Point mutations in a minibinder against an AKAP7 2'5' RNA ligase-like protein

The target is the AKAP7 2'5' RNA ligase-like domain-containing protein from Clostridium grantii.

Target sequence: MGDIMNYYLVALIDENSYIKIQSLQKQLSDEYDLYDKLPMLHMTLEVIEDAELEKLIPSLHNIFKDTKKMKIKIKNGICFEPPFKSVNLKVENDENIKEFVYDVNHCLKSYNFKVRENVDDWDLHISLANTVFSKKEWLKNEFESACKYIMNLSYDIVPEITEIQLWKPINDDDEMVLFKQKLK

Starting binder: MKMTKEEREELEKRLKERFIKDILEYLEENGEAERAEEVYEKLKNKKLNSSVIIYVYDRPFNLDEVLK

A model of the two together, with the target as the first chain:
């Protein structure tokens, strides 16, 4: 079992919504001194395990070439508790996004790619802060304060998904992106 | 903007160290501190890179799956 590479299929949102959410991301980063460079905001659609890129990338083109932009709803925060301490925006799993995520998962399975199980159980989210690429580890009490803060905010944001990208998860925007598809 | 090879290797090392620390803290908080050395040795010897670590962080935690 040599080096396994997981690839992340992600959705990016419209610029106006991005700026609003990034303001909150920056606020958390400044408060807890987490990032010199803010991670790129995204919603993970799927994780693809140990795939051959020369087969995967053409398949993604076929899946997304005619995909239209779609709106998502954000009404609440969601926090992932220890051992992993992250604070996130929860994406409401309404019919449109649920069907889209299901279709992507099943198309990739039909192309014989190894993807996540139990698609109906996924917690769709946009991460605001965690320690994956932060310059310091936040303490449990810092996480609890950040979580309380984002859970007490009122949200009514309807971002539009405008682009799909395939990432290898490294902290270098130029080397991270393996595939891009702007949506219609 | 671009990360040097040395910076990337340091990031990978820090991610692995944080990941292991998070799991050991989990064991202590859940009354399983006696498993700490066994679990540490298994994680230390695993091939853990950022793509694997991030995947574990994005899922409900299951120690048995992590240790496989």
């Amino acid at each position: 079992m040599g080096d396994i590479m997981n690839y992340y299929l992600v959705a990016l949102i419209d610029e106006n919504s991005y700026i609003k959410i990034q303001s909150l991301q920056k606020q958390l980063s400044d408060e807890y001194d987490l990032y010199d460079k803010l991670p790129m905001l995204h919603m993970t659609l799927e994780v693809i395990e140990d795939a051959e890129l020369e087969k995967l990338i053409p398949s993604l083109h076929n899946i997304f070439k005619d995909t239209k932009k779609m709106k998502i709803k954000i009404k609440n925060g969601i926090c992932f508790e220890p051992p992993f301490k992250s604070v996130n925006l929860k994406v409401e799993n309404d019919e449109n996004i649920k069907e889209f995520v299901y279709d992507v998962n099943h198309c990739l399975k039909s192309y014989n790619f190894k993807v996540r199980e139990n698609v109906d159980d996924w917690d769709l989210h946009i991460s605001l802060a965690n320690t994956v690429f932060s310059k310091k580890e936040w303490l449990k009490n810092e996480f609890e304060s950040a979580c309380k803060y984002i859970m007490n905010l009122s949200y009514d944001i309807v971002p539009e998904i405008t682009e799909i990208q395939l990432w290898k998860p490294i902290n270098d925007d130029d080397e991270m992106v393996l595939f891009k598809q702007k949506l219609k | 903007m671009k990360m040097t090879k040395e910076e990337r290797e340091e990031l990978e090392k820090r991610l692995k160290e944080r990941f292991i620390k998070d799991i050991l803290e989990y064991l202590e908080e859940n009354g399983e501190a006696e498993r700490a050395e066994e679990v540490y040795e298994k994680l230390k010897n695993k091939k853990l890179n950022s793509s694997v670590i991030i995947y574990v962080y994005d899922r409900p935690f299951n120690l048995d799956e992590v240790l496989k």

All structures and binding outcomes here come from computation, not from measurement.

1. S51N, in binder helix 3, is predicted to impair binding relative to the starting design, our initial reference. The serine fits against target Met5, Asn6 and Pro169 and hydrogen-bonds to the backbone of Ile4 and Asn6. Asparagine may be too large here, but the mutant cannot be placed reliably, so its contacts are unknown.

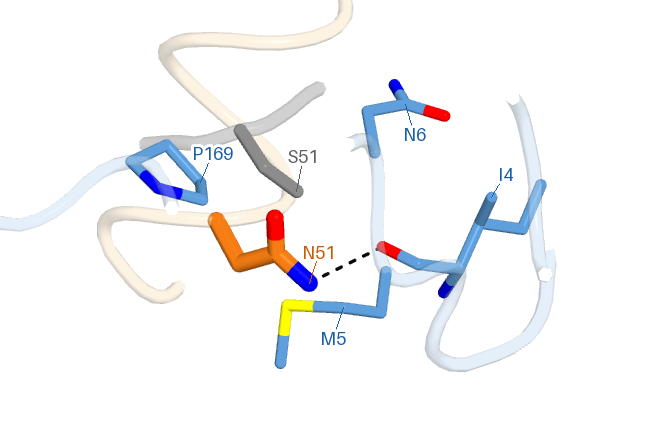
S51N, with the old side chain in gray, the new one in orange, and target Ile4, Met5, Asn6 and Pro169 in blue. In every panel, a dashed line is a polar contact in that particular model; the text follows the consensus of the predictions, so the two can differ.

2. R18K in helix 1 leaves predicted affinity about the same. Arginine hydrogen-bonds to target Thr131 and Ser134, while lysine bonds to Thr131 and forms a salt bridge with Glu137. One set of polar contacts seems to substitute for the other.

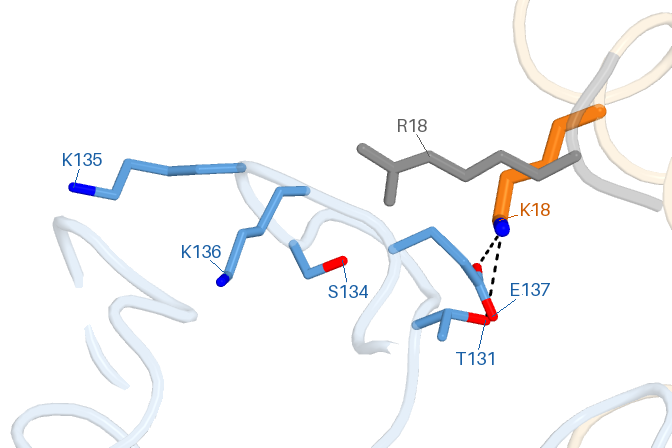
R18K beside target Thr131, Ser134, Lys136 and Glu137.

3. Y55R in helix 3 is expected to make little difference to binding. Like tyrosine, arginine lies against target Val47 and Arg116, and its backbone retains the hydrogen bond to Tyr8.

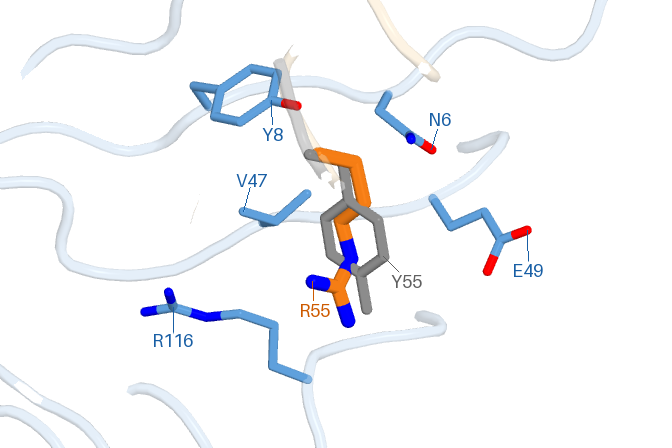
Y55R with target Tyr8, Val47 and Arg116.

4. V56F, at the end of helix 3, is expected to enhance affinity greatly, and this mutant becomes the reference. Both residues contact target Phe84. An aromatic ring may cover that hydrophobic side chain better than valine does. Binder Arg8 also gains a salt bridge to target Asp172, though the contacts alone hardly explain so large a gain.

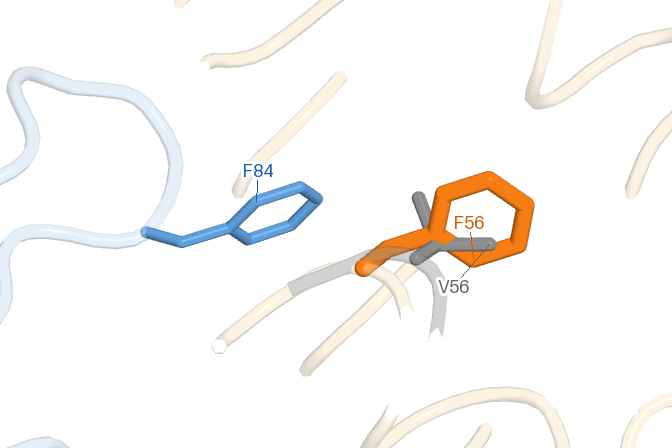
V56F next to target Phe84.

5. With Y26W in helix 1, predicted binding holds steady. Either ring rests on target Pro83, so the larger indole apparently adds little.

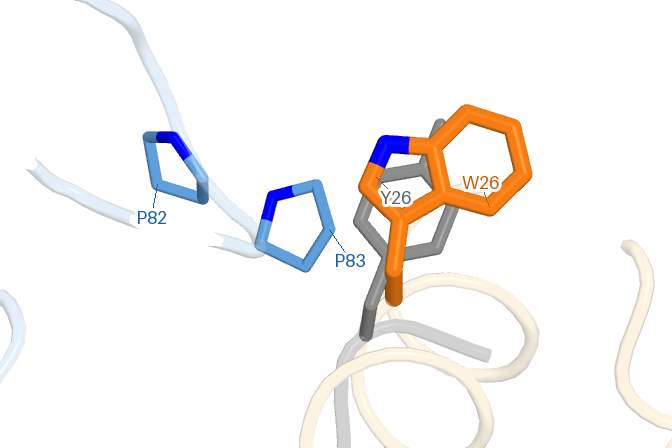
Y26W alongside target Pro82 and Pro83.

6. Y55L has no appreciable effect on expected affinity. Leucine gives up the packing against target Val47 but keeps the backbone hydrogen bond to Tyr8, suggesting that the tyrosine ring is dispensable.

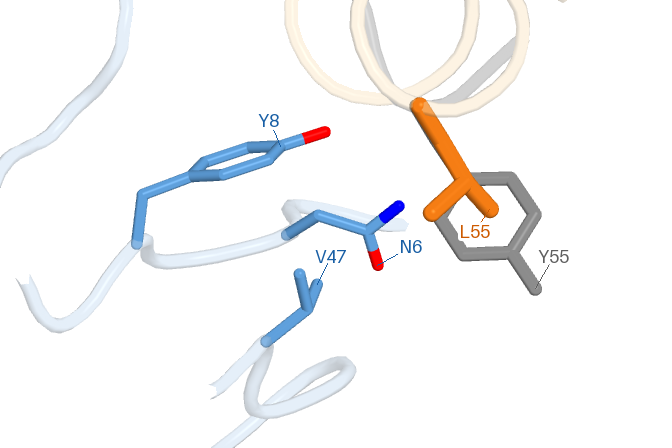
Y55L near target Asn6, Tyr8 and Val47.

7. Y55H is expected to reduce affinity. Histidine keeps the backbone bond to target Tyr8 and leans on Arg116 instead of Val47. Leucine lost Val47 harmlessly, so that loss is an insufficient explanation. Partly burying a polar imidazole may be the cost.

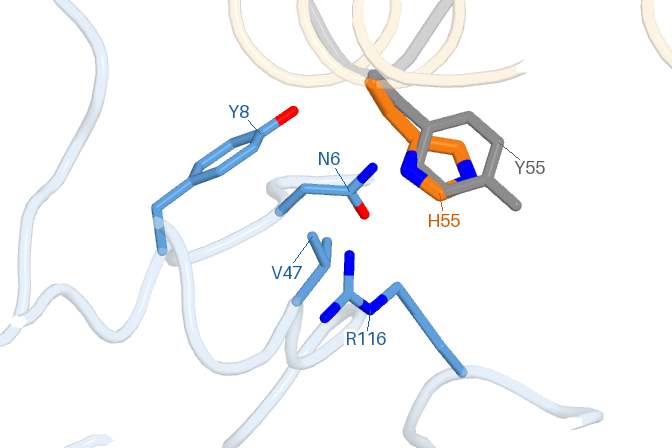
Y55H among target Tyr8, Val47 and Arg116.

8. D22H in helix 1 is predicted to bind much like the reference. The aspartate touches target Pro83 and Phe84 and sits near the similarly charged Glu137. Histidine keeps the packing and hydrogen-bonds to Glu137, so relieving the repulsion does not appear to be enough.

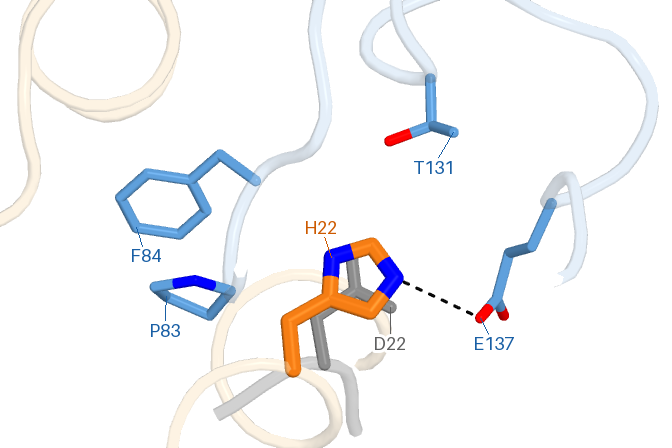
D22H with target Pro83, Phe84 and Glu137.

9. N49H, in the loop before helix 3, is predicted to impair binding. Asparagine hydrogen-bonds to the backbone of target Ile4, whereas histidine only rests against Met5. Binder Ser50 also loses its bond to the backbone of target Pro169. The small amide probably helps seat the start of the helix.

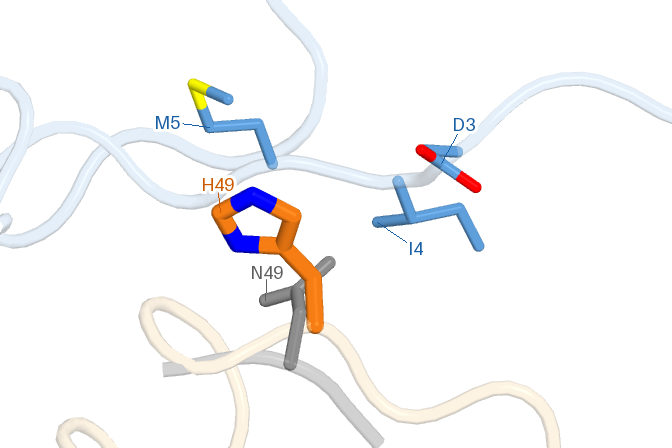
N49H beside target Asp3, Ile4 and Met5.

10. V52I in helix 3 is predicted to improve binding and joins V56F in the reference. Both valine and isoleucine only graze target Ile4 and Asn6, so the contacts do not explain the gain. Isoleucine's greater helix propensity might contribute.

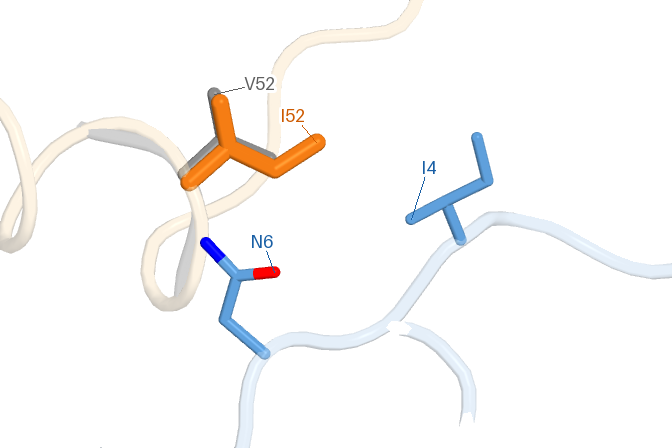
V52I near target Ile4 and Asn6.

11. Reduced affinity is expected from I54A in helix 3. Isoleucine nestles among target Tyr8, Val132, Phe133 and Pro169, while alanine scarcely reaches the first two. This likely leaves a hydrophobic patch underfilled.

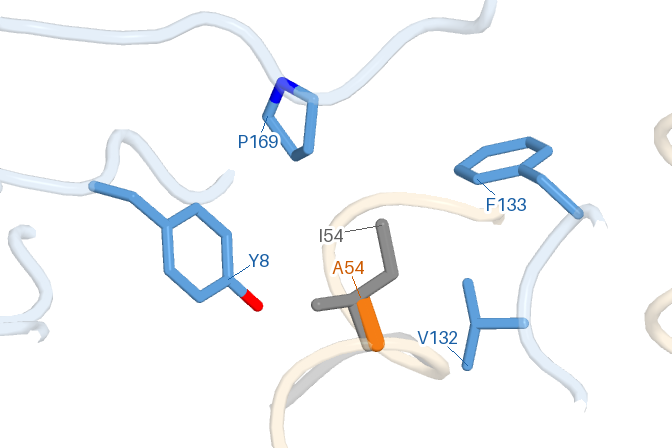
I54A among target Tyr8, Val132, Phe133 and Pro169.

12. M1Y, at the binder's N-terminus, leaves predicted binding essentially unchanged. Both residues merely brush the acidic target loop around Asp174. Elsewhere, the salt bridge from binder Lys47 to target Asp3 disappears at no evident cost.

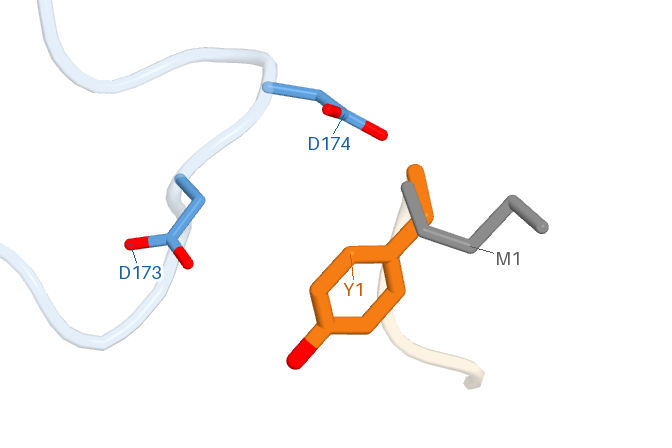
M1Y next to target Asp173 and Asp174.

13. K47G, in the loop before helix 3, is expected to reduce affinity. Glycine cannot make lysine's salt bridge to target Asp3. Since the previous mutant tolerates losing that bridge, added loop flexibility may be part of the penalty.

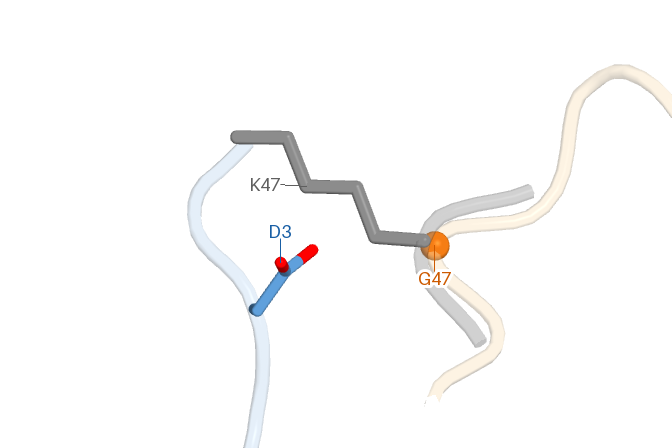
K47G opposite target Asp3.

14. D22L is expected to enhance affinity and is carried into the reference. Leucine packs against target Phe84 and Glu137 without aspartate's repulsion. Histidine also removed the negative charge, so the advantage plausibly comes from placing a nonpolar side chain beside Phe84. Other contacts shift too: binder Tyr57 and Asp58 reach target Asn130 and Phe80, respectively, while binder Phe56 loses its packing against Phe84.

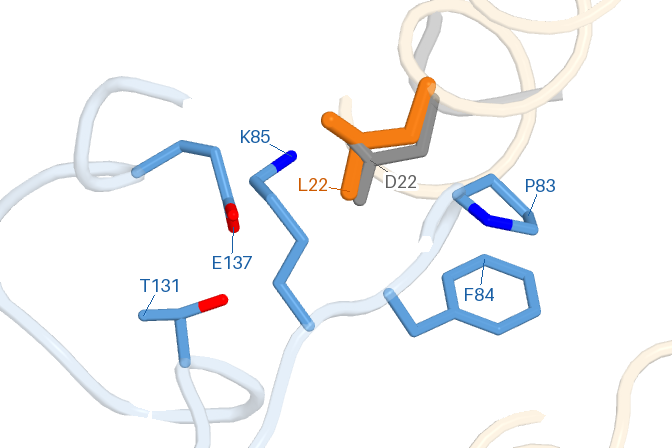
D22L with target Pro83, Phe84 and Glu137.

15. For Y26K, the prediction is impaired binding. Lysine still touches target Pro82 and Pro83, but prolines tend to favor aromatic faces, which fits the tolerance for tryptophan. Binder Asp58 also loses hydrogen bonds to target Ser86 and Ser127.

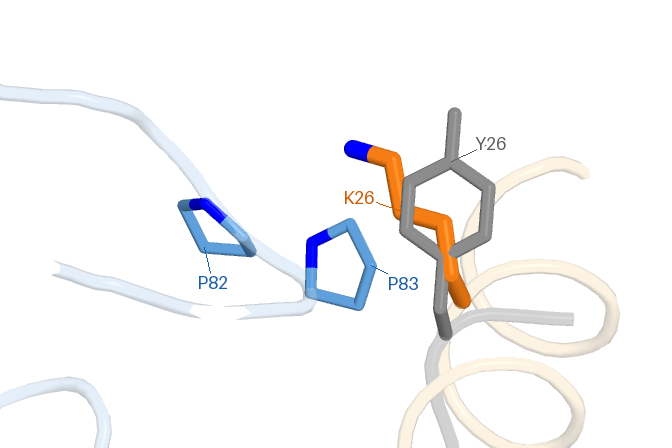
Y26K alongside target Pro82 and Pro83.

16. F19Q in helix 1 is predicted to impair binding severely. Glutamine still meets target Phe84, but the binder shifts, and its Asn49 and Ser51 lose hydrogen bonds to target Ile4 and Asn6. The phenylalanine's hydrophobic packing seems to hold the wider interface in register.

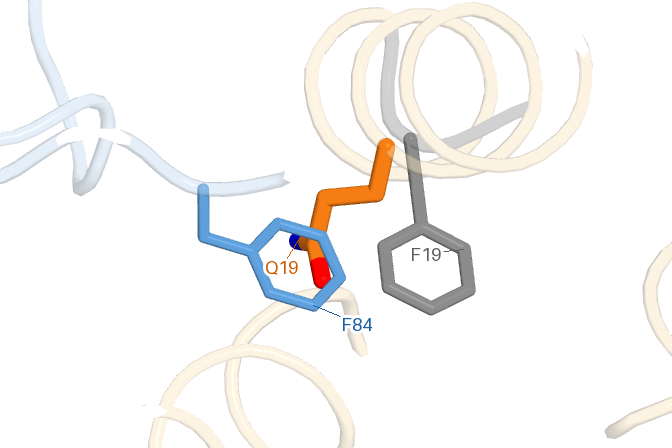
F19Q next to target Phe84.

17. R8S in helix 1 is about neutral for predicted affinity. Arginine forms a salt bridge with target Glu175 but also lies near the positive Lys168, and serine makes no lasting contact. Losing an attraction and a repulsion together may balance out.

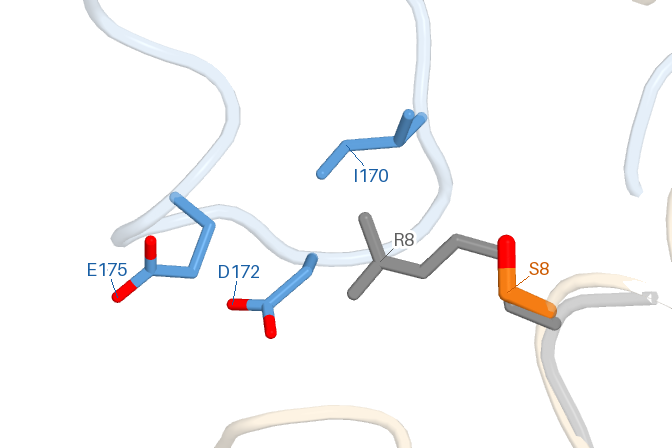
R8S near target Ile170, Asp172 and Glu175.

18. S51F is expected to reduce affinity sharply. Phenylalanine keeps the backbone bond to target Tyr8 and adds contact with Lys168, but the hydrogen bonds with Asn6 vanish, as does the one from binder Asn49 to target Ile4. As with asparagine, extra bulk probably prevents a close approach to the target strand.

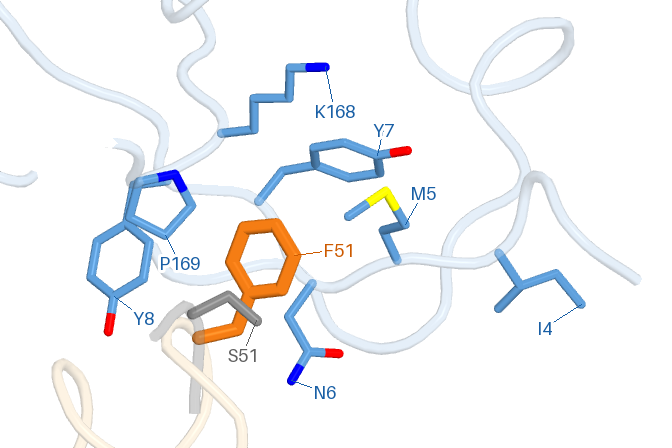
S51F among target Met5, Asn6, Tyr8, Lys168 and Pro169.

The best design combines V56F, V52I and D22L. It has a confidently modelled interface and is predicted to bind far better than the start.

Final binder: MKMTKEEREELEKRLKERFIKLILEYLEENGEAERAEEVYEKLKNKKLNSSIIIYFYDRPFNLDEVLK

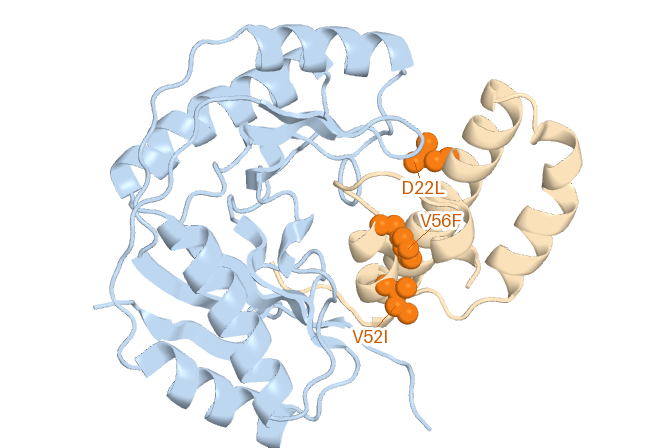
The final complex, with the target in pale blue, the binder in pale orange and the mutated side chains as orange spheres.

For this target, the predictions favor hydrophobic side chains around its Pro82, Pro83 and Phe84 loop: on the binder, phenylalanine at 19, leucine at 22 and an aromatic ring at 26. Phenylalanine at 56 and isoleucine at 52 are also preferred, although neither makes substantial target contact in the final model. Binder position 54 appears to need isoleucine's nonpolar bulk against target Tyr8, Val132, Phe133 and Pro169.

Along target Ile4 to Tyr8, the models favor close hydrogen bonding from binder Asn49 and a small Ser51, with Lys47 retained nearby. Binder positions 1, 8 and 18 tolerate the mutations tried, and 55 accepts arginine or leucine. The changes to avoid are extra bulk at 51, a polar replacement at 19, truncation at 54, lysine at 26, glycine at 47 and histidine at 49 or 55.